Binder candidates against Ribonuclease III from Pleosporales

Target, Ribonuclease III from Pleosporales: MTDVKWFQNHLPYHFKDCSLLEEAFLAAGASISRSDVEGPEKGNKRLALVGDAALRLAVIDDWYKDNTEPSAGHERFLSVGTNDHLKQIAIKWGMERLIVENPTQKGQYPRETMAATVEAIIGAVWVDSDKNLAAVQKVLNTLND

Starting binder: MKTYLVLILDDRGGSVDFEATARNNDEMAEIAAAVVREMAKGNPDLKVSVLVRKPSGKSLAQRFPAREAGILRRVLNR

This is the structural model for those sequences.
């Protein structure tokens, strides 16, 4: 079993299409540079865009139930997607070890790549679950815990 | 005896994944800490991420240098 499949066992979500989770860990260019790697040329970037939107919606949906000031909601909206926050999640969960790299990048893990991985995991949950926001919220809450 | 799933990833390319049975979270923390210490083999600064799925279904993750493996007792009892 690959480390990605073992990682899935630690999410409160069970993928119907595991290739989505594998794509979430794919760096740009890896599928071009490595004959043993399949996936989009741009890596996880499309999933990360979906995940960024879903992550922000998940946080605002939770905030709405708190019945607090709009300024508090705005602050949560701006802060949840910060690269520093998402990078800390990725580090805590060891995600840098699971990224399928483009070999020409010498093993470097730019902050945006790690943050993009977290977003892409959220995006993969959104896509695989057929837009189940509760599933996204459960995964996000587990990752933040 | 309850079943835990454990994934440990270090910052030098090492990984260990396993199922373990333990009486409770304290015993599981001791098992995981022992694995971390074996992975480190005299490198107390080795950074590890330890992922645990508890029998309840709750999952936790923590990143720390191997010399601090004792924190797993607190982490697993969160």
């Amino acid at each position: 079993m690959t480390d990605v499949k073992w990682f899935q066992n630690h999410l409160p979500y069970h993928f119907k299409d595991c290739s989505l989770l594998e794509e979430a860990f794919l760096a740009a260019g890896a599928s071009i540079s490595r004959s043993d790697v399949e996936g989009p040329e741009k890596g996880n970037k499309r999933l990360a865009l979906v995940g960024d939107a879903a992550l922000r919606l998940a946080v605002i949906d939770d905030w709405y139930k708190d019945n607090t000031e709009p300024s508090a909601g705005h602050e949560r909206f701006l802060s949840v997607g910060t690269n520093d926050h998402l990078k800390q999640i990725a580090i805590k969960w060891g995600m840098e070890r699971l990224i399928v790299e483009n070999p020409t990048q010498k093993g470097q893990y730019p902050r945006e790549t790690m943050a993009a991985t977290v977003e892409a995991i959220i995006g993969a949950v959104w896509v695989d679950s057929d837009k189940n926001l509760a599933a996204v919220q459960k995964v996000l809450n587990t990752l933040n815990d | 005896m309850k079943t835990y799933l454990v994934l440990i990833l270090d910052d030098r390319g090492g990984s260990v994944d396993f199922e373990a049975t333990a009486r409770n979270n304290d015993e599981m923390a001791e098992i995981a800490a022992a694995v971390v210490r074996e992975m480190a083999k005299g490198n107390p600064d080795l950074k590890v991420s330890v992922l645990v799925r508890k029998p309840s279904g709750k999952s936790l993750a923590q990143r720390f240098p191997a010399r601090e493996a004792g924190i797993l007792r607190r982490v697993l009892n969160r």

The structures and the binding changes described here are a computational model's predictions, not laboratory observations.

Candidate 1. The mutations were Asp17→Leu/Val52→Glu. Binder Asp17 sat near the target's Asp3, a like charge, while packing on and hydrogen-bonding to target Trp6. Val52 only grazed target His10. This candidate underperformed the starting design in silico by a wide margin, so the start was kept. The model gave no reliable placement, leaving the new contacts unreadable. One possible factor is that leucine cannot replace aspartate's hydrogen bond to Trp6.

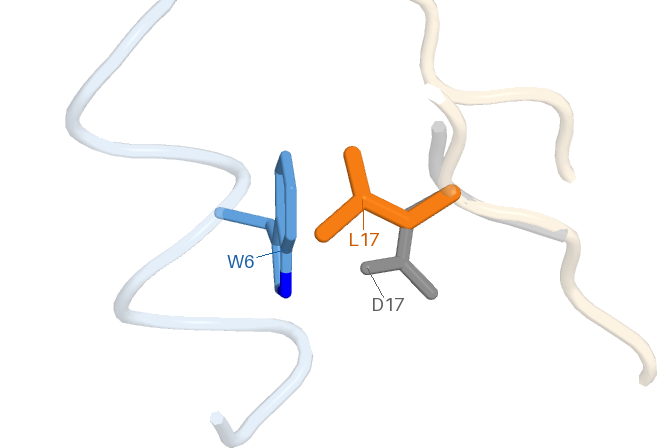
Asp17→Leu near target Trp6, laid onto the earlier pose, with the old side chain gray, the new one orange and the target blue. Only one of the repeated predictions is pictured each time, with dashes for its possible hydrogen bonds; the description keeps to bonds found in a majority of the models.

Candidate 2. Four mutations came together: Leu9→Asn/Ser49→Gln/Arg53→Ser/Arg63→Met. Leu9 packed on target Gly94, Arg97 and Leu98. The side chains of Ser49 and Arg53 hydrogen-bonded to target backbone, at Ile91, Lys92 and Gly94 for the first and Asn9 for the second. Arg63 packed on Ile91 and paired with Glu96. In silico, the set fell far short of the starting design, which stayed in place. No dependable pose emerged. Polar asparagine was probably a poor substitute for leucine beside Leu98, though the four effects cannot be separated.

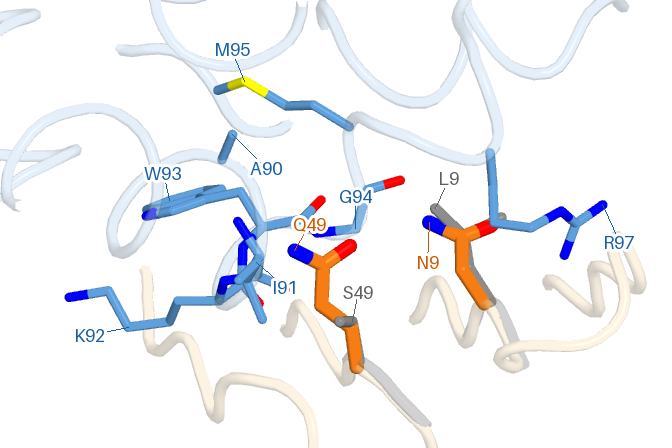
Leu9→Asn and Ser49→Gln, laid onto the earlier pose, with target Ala90, Ile91, Lys92, Trp93, Gly94, Met95 and Arg97.

Candidate 3. Next came Ser15→Trp/Arg53→Gln/Ser59→Asn/Arg63→Met. Ser15 made only slight contact with target Asp3 and Arg97. Arg53 held the backbone of Asn9, Ser59 packed on His10 and hydrogen-bonded to its backbone, and Arg63 touched Ile91 and Glu96. Again the candidate underperformed heavily in silico, and the starting design remained the best design so far. Its new contacts could not be trusted. Tryptophan is much bulkier than serine, so crowding at position 15 is one plausible cause.

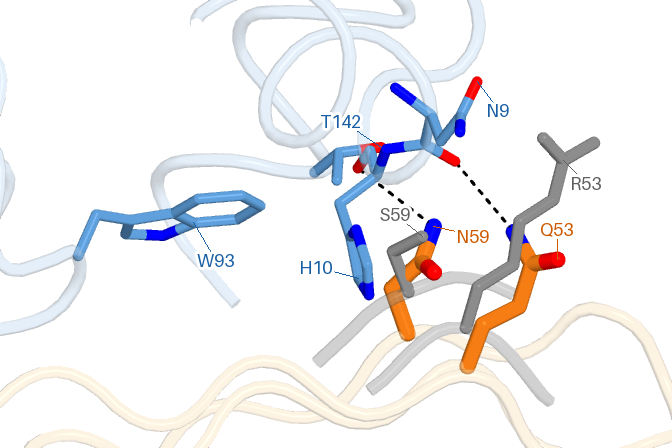
Ser59→Asn and Arg53→Gln beside target Asn9, His10, Trp93 and Thr142.

Candidate 4. Here the mutations were Leu5→Tyr/Leu7→Arg/Arg53→Trp/Arg63→Gln. Leu5 packed on target Asn9, and Leu7 on Trp6 and Phe7. Arg53 and Arg63 had the contacts already described. The result was another large in silico loss to the starting design, which was carried on. The model did not settle on a binding arrangement. Putting a charged arginine where leucine met two aromatic residues was likely unfavorable, but three other changes came with it.

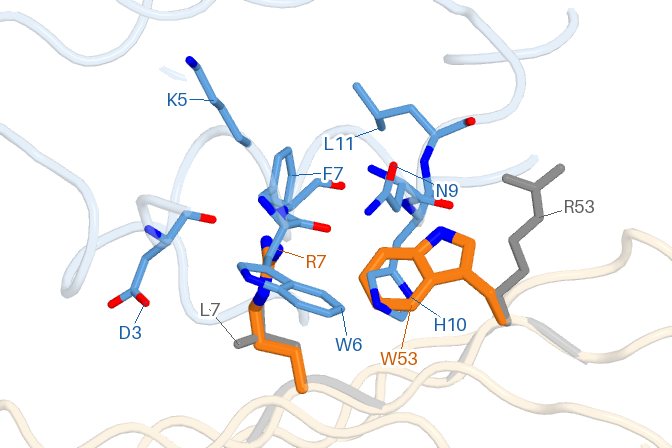
Leu7→Arg and Arg53→Trp, laid onto the earlier pose, with target Asp3, Lys5, Trp6, Phe7, Asn9, His10 and Leu11.

Candidate 5. This one combined Glu38→Lys/Leu51→Ile/Ser59→Ala/Ala61→Pro. Glu38 had no steady contact with the target. Leu51 packed on target Phe7, His10 and Trp93, Ser59 bonded to the His10 backbone, and Ala61 packed on Lys92 and Trp93. Measured against the starting design, it underperformed in silico by a large margin and was dropped. The pose was too uncertain to read. Alanine's side chain cannot form the hydrogen bond that Ser59 supplied, which may have contributed.

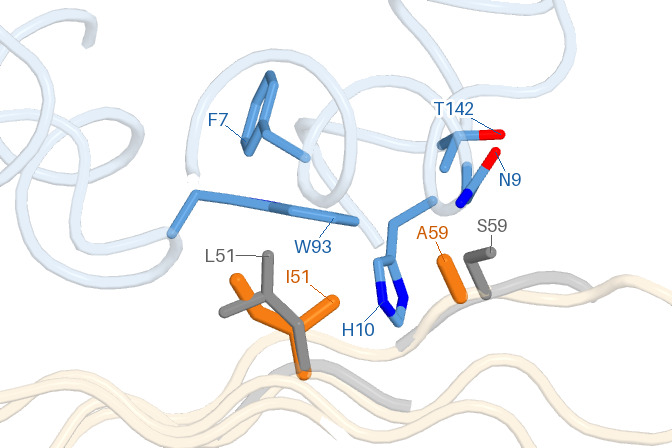
Leu51→Ile and Ser59→Ala, laid onto the earlier pose, with target Phe7, Asn9, His10, Trp93 and Thr142.

Candidate 6. The mutations were Leu9→Ile/Leu51→Phe/Ser59→Ala/Gln62→Ala. Both leucines packed as before, Leu9 around target Arg97 and Leu51 around Trp93. Ser59 held His10, and Gln62 brushed Lys92. The starting design kept its place, because this candidate did far worse in silico. Contacts were again unresolved. Isoleucine and phenylalanine are both greasy, so lost polarity match is not the explanation at 9 or 51; altered shape, or the missing serine hydroxyl, might be.

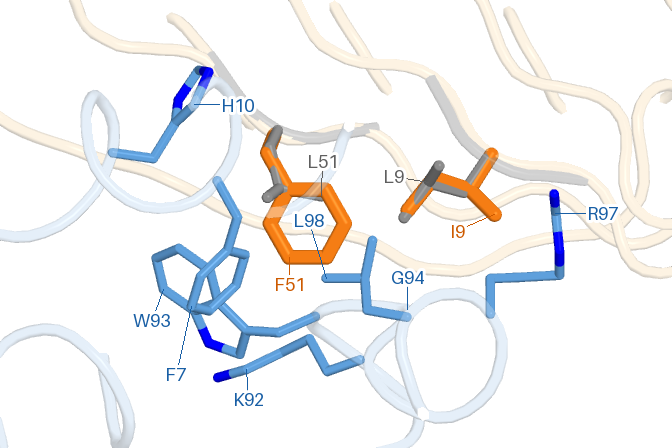
Leu9→Ile and Leu51→Phe, laid onto the earlier pose, with target Phe7, His10, Lys92, Trp93, Gly94, Arg97 and Leu98.

Candidate 7. Just two mutations were made, Phe18→Met/Ala61→Asp. Phe18 touched target Trp6 lightly, while Ala61 packed on Lys92 and Trp93. In silico the pair underperformed severely, and the starting design stood. This time there were contacts to read, but in a different pose: Asp61 formed a salt bridge with target Lys42, and Met18 had no steady partner. The new negative charge may have favored that alternative placement, at the expense of the original one.

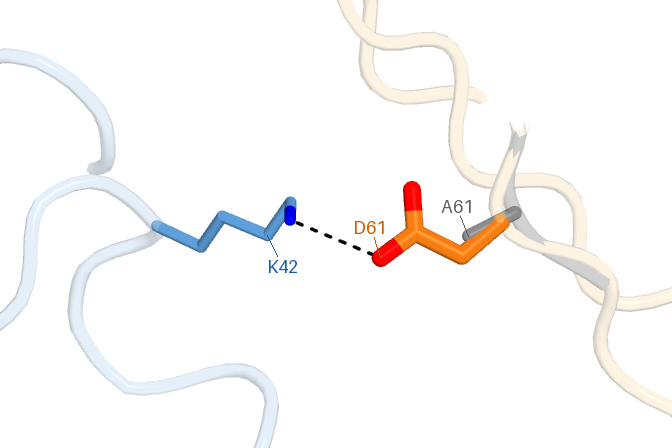
Ala61→Asp and target Lys42, with the old binder laid onto the new pose.

Candidate 8. Now the set was Gly14→Asn/Leu51→Ile/Ser59→Thr/Arg63→Tyr. Gly14 made a backbone hydrogen bond to target Arg97. Leu51, Ser59 and Arg63 were in their familiar places, against Trp93, His10 and Ile91 respectively. The outcome was a steep in silico drop, with the starting design still ahead. No clear pose was available. Threonine keeps a hydroxyl at 59, so its polarity does not account for the loss; a side chain at glycine's position may have been awkward.

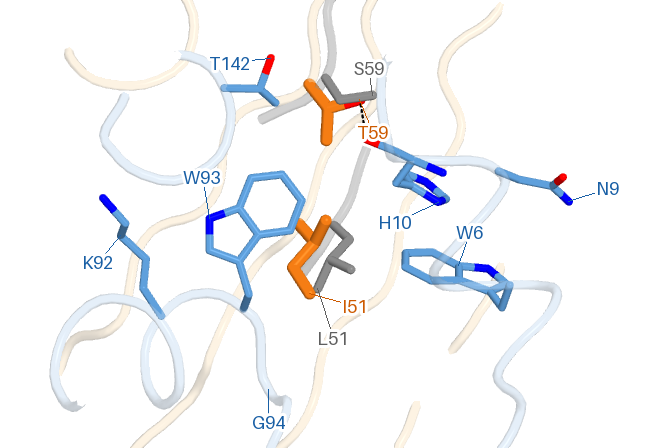
Leu51→Ile and Ser59→Thr near target Trp6, Asn9, His10, Lys92, Trp93, Gly94 and Thr142.

Candidate 9. Asp17→Pro/Arg63→Tyr came next. Asp17 packed on and hydrogen-bonded to target Trp6, with Asp3's like charge nearby. Arg63 packed on Ile91 and formed a salt bridge with Glu96. This candidate outperformed the starting design in silico and became the best design so far. Pro17 still packed on Trp6, and Tyr63 on Ile91, although the hydrogen bond and salt bridge were gone. Removing the charge near Asp3 may have helped, but Leu17 had also removed it in a losing pair, so that cannot be the whole story.

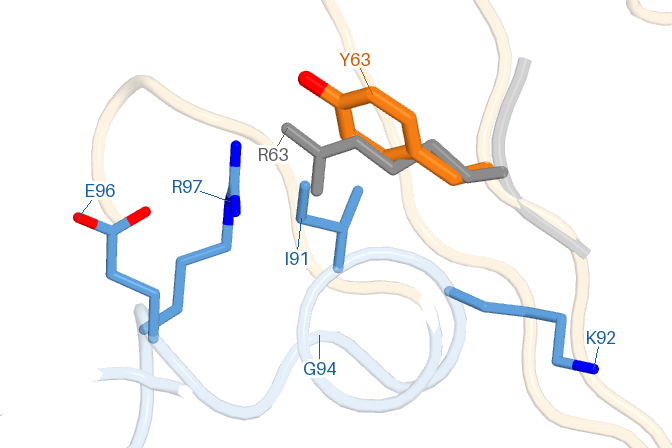
Arg63→Tyr with target Ile91, Lys92, Gly94, Glu96 and Arg97.

Candidate 10. Built on that new best, this candidate carried Pro17→Ile/Ser59→Asn. Pro17 packed on target Trp6, and Ser59 packed on His10 while bonding to its backbone. It underperformed by a wide margin in silico, leaving candidate 9 in front. The model offered no firm pose. Isoleucine is greasy like proline, and asparagine is polar like serine, so simple polarity does not explain the result.

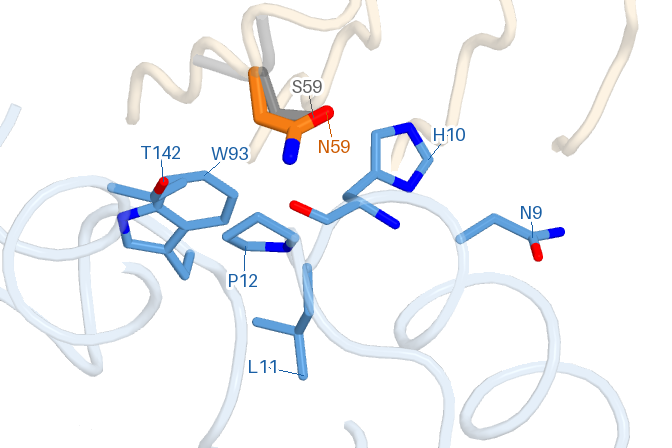
Ser59→Asn, laid onto the earlier pose, with target Asn9, His10, Leu11, Pro12, Trp93 and Thr142.

Candidate 11. Four mutations were added to candidate 9: Leu5→Lys/Arg53→Thr/Leu60→Arg/Glu68→Gln. Leu5 packed on target Asn9 and made a backbone hydrogen bond to His10. Arg53 held the Asn9 backbone, Leu60 skimmed Trp93, and Glu68 had no steady contact. The candidate outperformed candidate 9 in silico and replaced it as the best design so far. Lys5 now only grazed His10, Thr53 hydrogen-bonded to His10, and Arg60 formed a salt bridge with Asp145. Ser49 lost its bond to Lys92, and Ser59 its packing on His10. The opposite charges of Arg60 and Asp145 are a likely benefit, though not an isolated one.

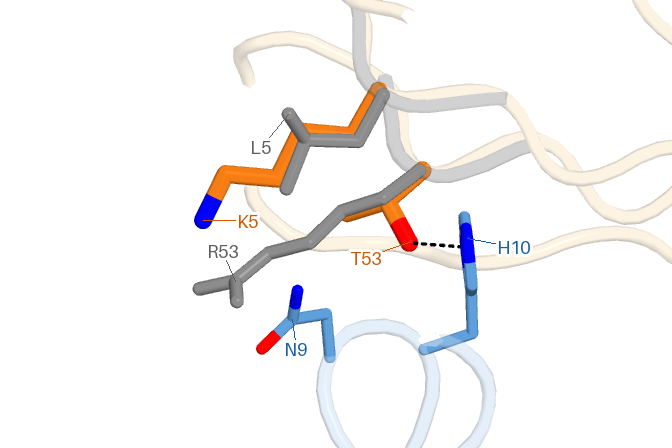
Arg53→Thr and Leu5→Lys beside target Asn9 and His10.

Candidate 12. On this updated design came Asp10→Thr/Pro17→Asn/Leu51→His/Ala61→Leu. Asp10 made a backbone hydrogen bond to target Arg97. Pro17 packed on Trp6, Leu51 on Phe7, His10 and Trp93, and Ala61 on Lys92 and Trp93. In silico it was much the weaker design, and candidate 11 was retained. The new interface could not be resolved. Histidine is more polar than leucine and may suit that largely aromatic patch less well.

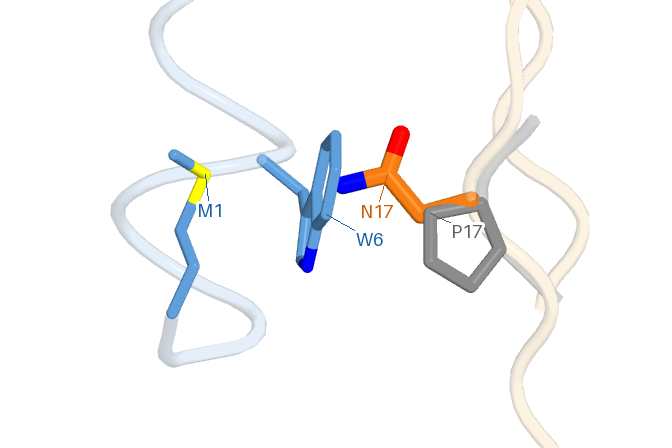
Pro17→Asn, laid onto the earlier pose, with target Met1 and Trp6.

Candidate 13. The mutations were Leu9→Glu/Asp10→Glu/Gly13→Trp/Ala61→Gln. Leu9 packed on target Gly94, Arg97 and Leu98. Asp10 and Gly13 each made a backbone hydrogen bond to Arg97, and Ala61 lay on Lys92 and Trp93. Candidate 11 survived this comparison easily, as the newcomer underperformed badly in silico. Where the binder would sit was unclear. Replacing glycine with tryptophan adds a great deal of bulk, which could have disturbed the strand beside Arg97.

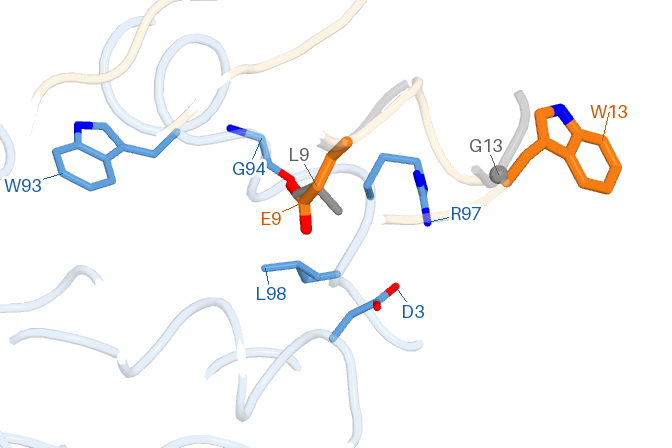
Leu9→Glu and Gly13→Trp, laid onto the earlier pose, with target Asp3, Trp93, Gly94, Arg97 and Leu98.

Candidate 14. Leu9→Gln/Arg60→Leu was a smaller set. Leu9 had its usual packing around target Arg97, and Arg60 its salt bridge with Asp145. The pair underperformed candidate 11 by a large margin in silico, so nothing was carried forward. Gln9 now bonded to the Gly94 backbone, and Leu60 merely skimmed Trp93. Ser49 exchanged its Ile91 bond for one to Lys92, and Gly14 lost its bond to Arg97. Losing both greasy packing and a charge pair probably outweighed the new hydrogen bonds.

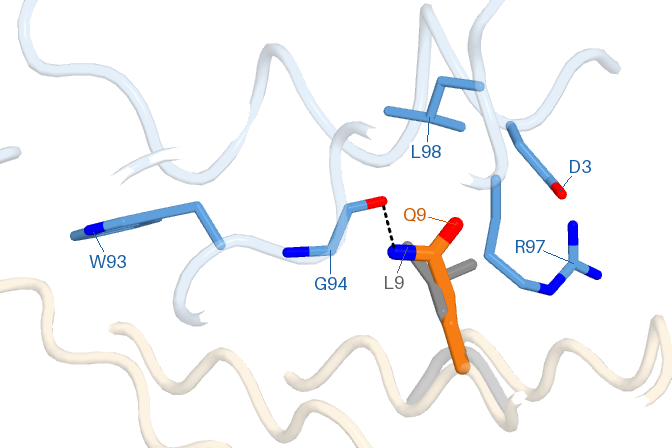
Leu9→Gln with target Asp3, Trp93, Gly94, Arg97 and Leu98.

Candidate 15. This pair was Leu9→Ala/Leu51→Met. Leu9 packed on target Gly94, Arg97 and Leu98, and Leu51 on Phe7, His10 and Trp93. A heavy in silico loss followed, and candidate 11 remained the best design so far. Met51 kept all three of its partners, but Ala9 just grazed Arg97. Ser49 gained a bond to the Lys92 backbone, while Asp10 lost its backbone bond to Arg97. The short alanine side chain probably left too little contact at position 9.

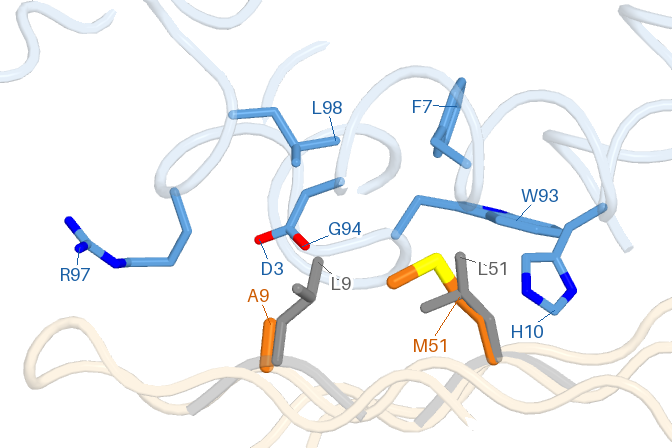
Leu51→Met and Leu9→Ala with target Asp3, Phe7, His10, Trp93, Gly94, Arg97 and Leu98.

Candidate 16. The set was Leu9→Arg/Ser59→Asp/Ala61→Leu/Gln62→Glu. Leu9 packed beside target Arg97, Ser59 bonded to the His10 backbone, Ala61 packed on Lys92 and Trp93, and Gln62 brushed Lys92. Once more the mutations underperformed in silico by a wide margin, with candidate 11 unchanged as the reference. No contacts could be assigned with confidence. Arg9 would bring a positive charge toward Arg97, a likely repulsion.

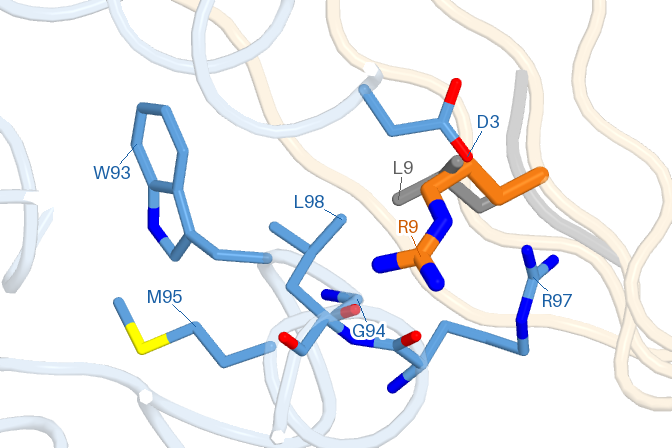
Leu9→Arg, laid onto the earlier pose, with target Asp3, Trp93, Gly94, Met95, Arg97 and Leu98.

Candidate 17. Finally, Leu9→Lys/Gly14→Ala was made. Leu9 packed on target Gly94, Arg97 and Leu98, and Gly14 made its backbone hydrogen bond to Arg97. The pair underperformed candidate 11 in silico, again by a lot. Its pose was not dependable. Lysine, like arginine, would place a positive charge near Arg97, though the change at Gly14 may also have mattered.

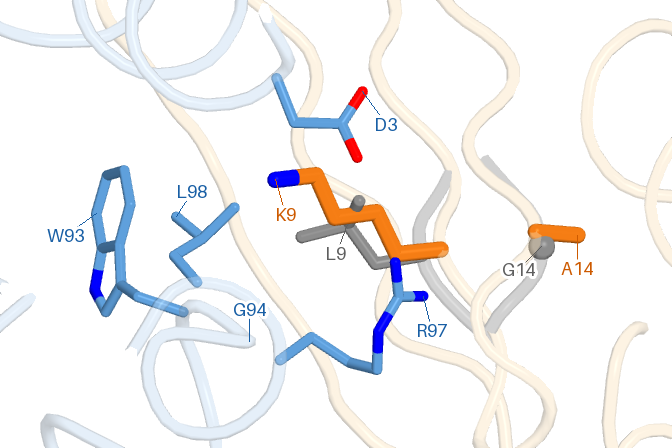
Leu9→Lys and Gly14→Ala, laid onto the earlier pose, with target Asp3, Trp93, Gly94, Arg97 and Leu98.

The overall best was therefore candidate 11, which carried Leu5→Lys/Asp17→Pro/Arg53→Thr/Leu60→Arg/Arg63→Tyr/Glu68→Gln and outperformed the starting design in silico by a wide margin.

Final binder: MKTYKVLILDDRGGSVPFEATARNNDEMAEIAAAVVREMAKGNPDLKVSVLVTKPSGKSRAQYFPARQAGILRRVLNR

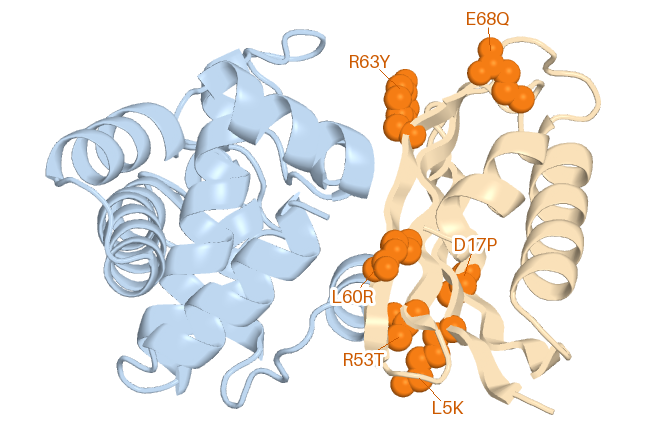
The whole final complex, with the target pale blue, the binder pale orange and the side chains that differ from the start as orange spheres.

What does this target want from a binder? The predictions favor a greasy core: Leu7 on target Trp6, Phe7 and His10, Leu9 on Gly94, Arg97 and Leu98, and Leu51 on Phe7, His10 and Trp93. Polar, charged and shortened replacements at 9 all appeared in losing sets, as did isoleucine. At 51, even greasy substitutes lost, always in company. Around this core, the model favors keeping Asp10, Gly13 and Gly14, whose backbones bond to Arg97, and small Ala61 against Lys92 and Trp93. Ser49 and Ser59 are best left as serines that reach target backbone; every replacement tried at either belonged to a losing set.

At the edges, the favored choices are Pro17 on Trp6, Thr53 bonding to His10, Arg60 paired with Asp145, and Tyr63 on Ile91. These arrived in groups, and Tyr63 also featured in a losing set, so their separate worth is unsettled. The things to avoid are positive charge at 9 facing Arg97, charge at 7 against the aromatics, and bulk at the glycines. None of these was tested alone, so each remains a cautious inference.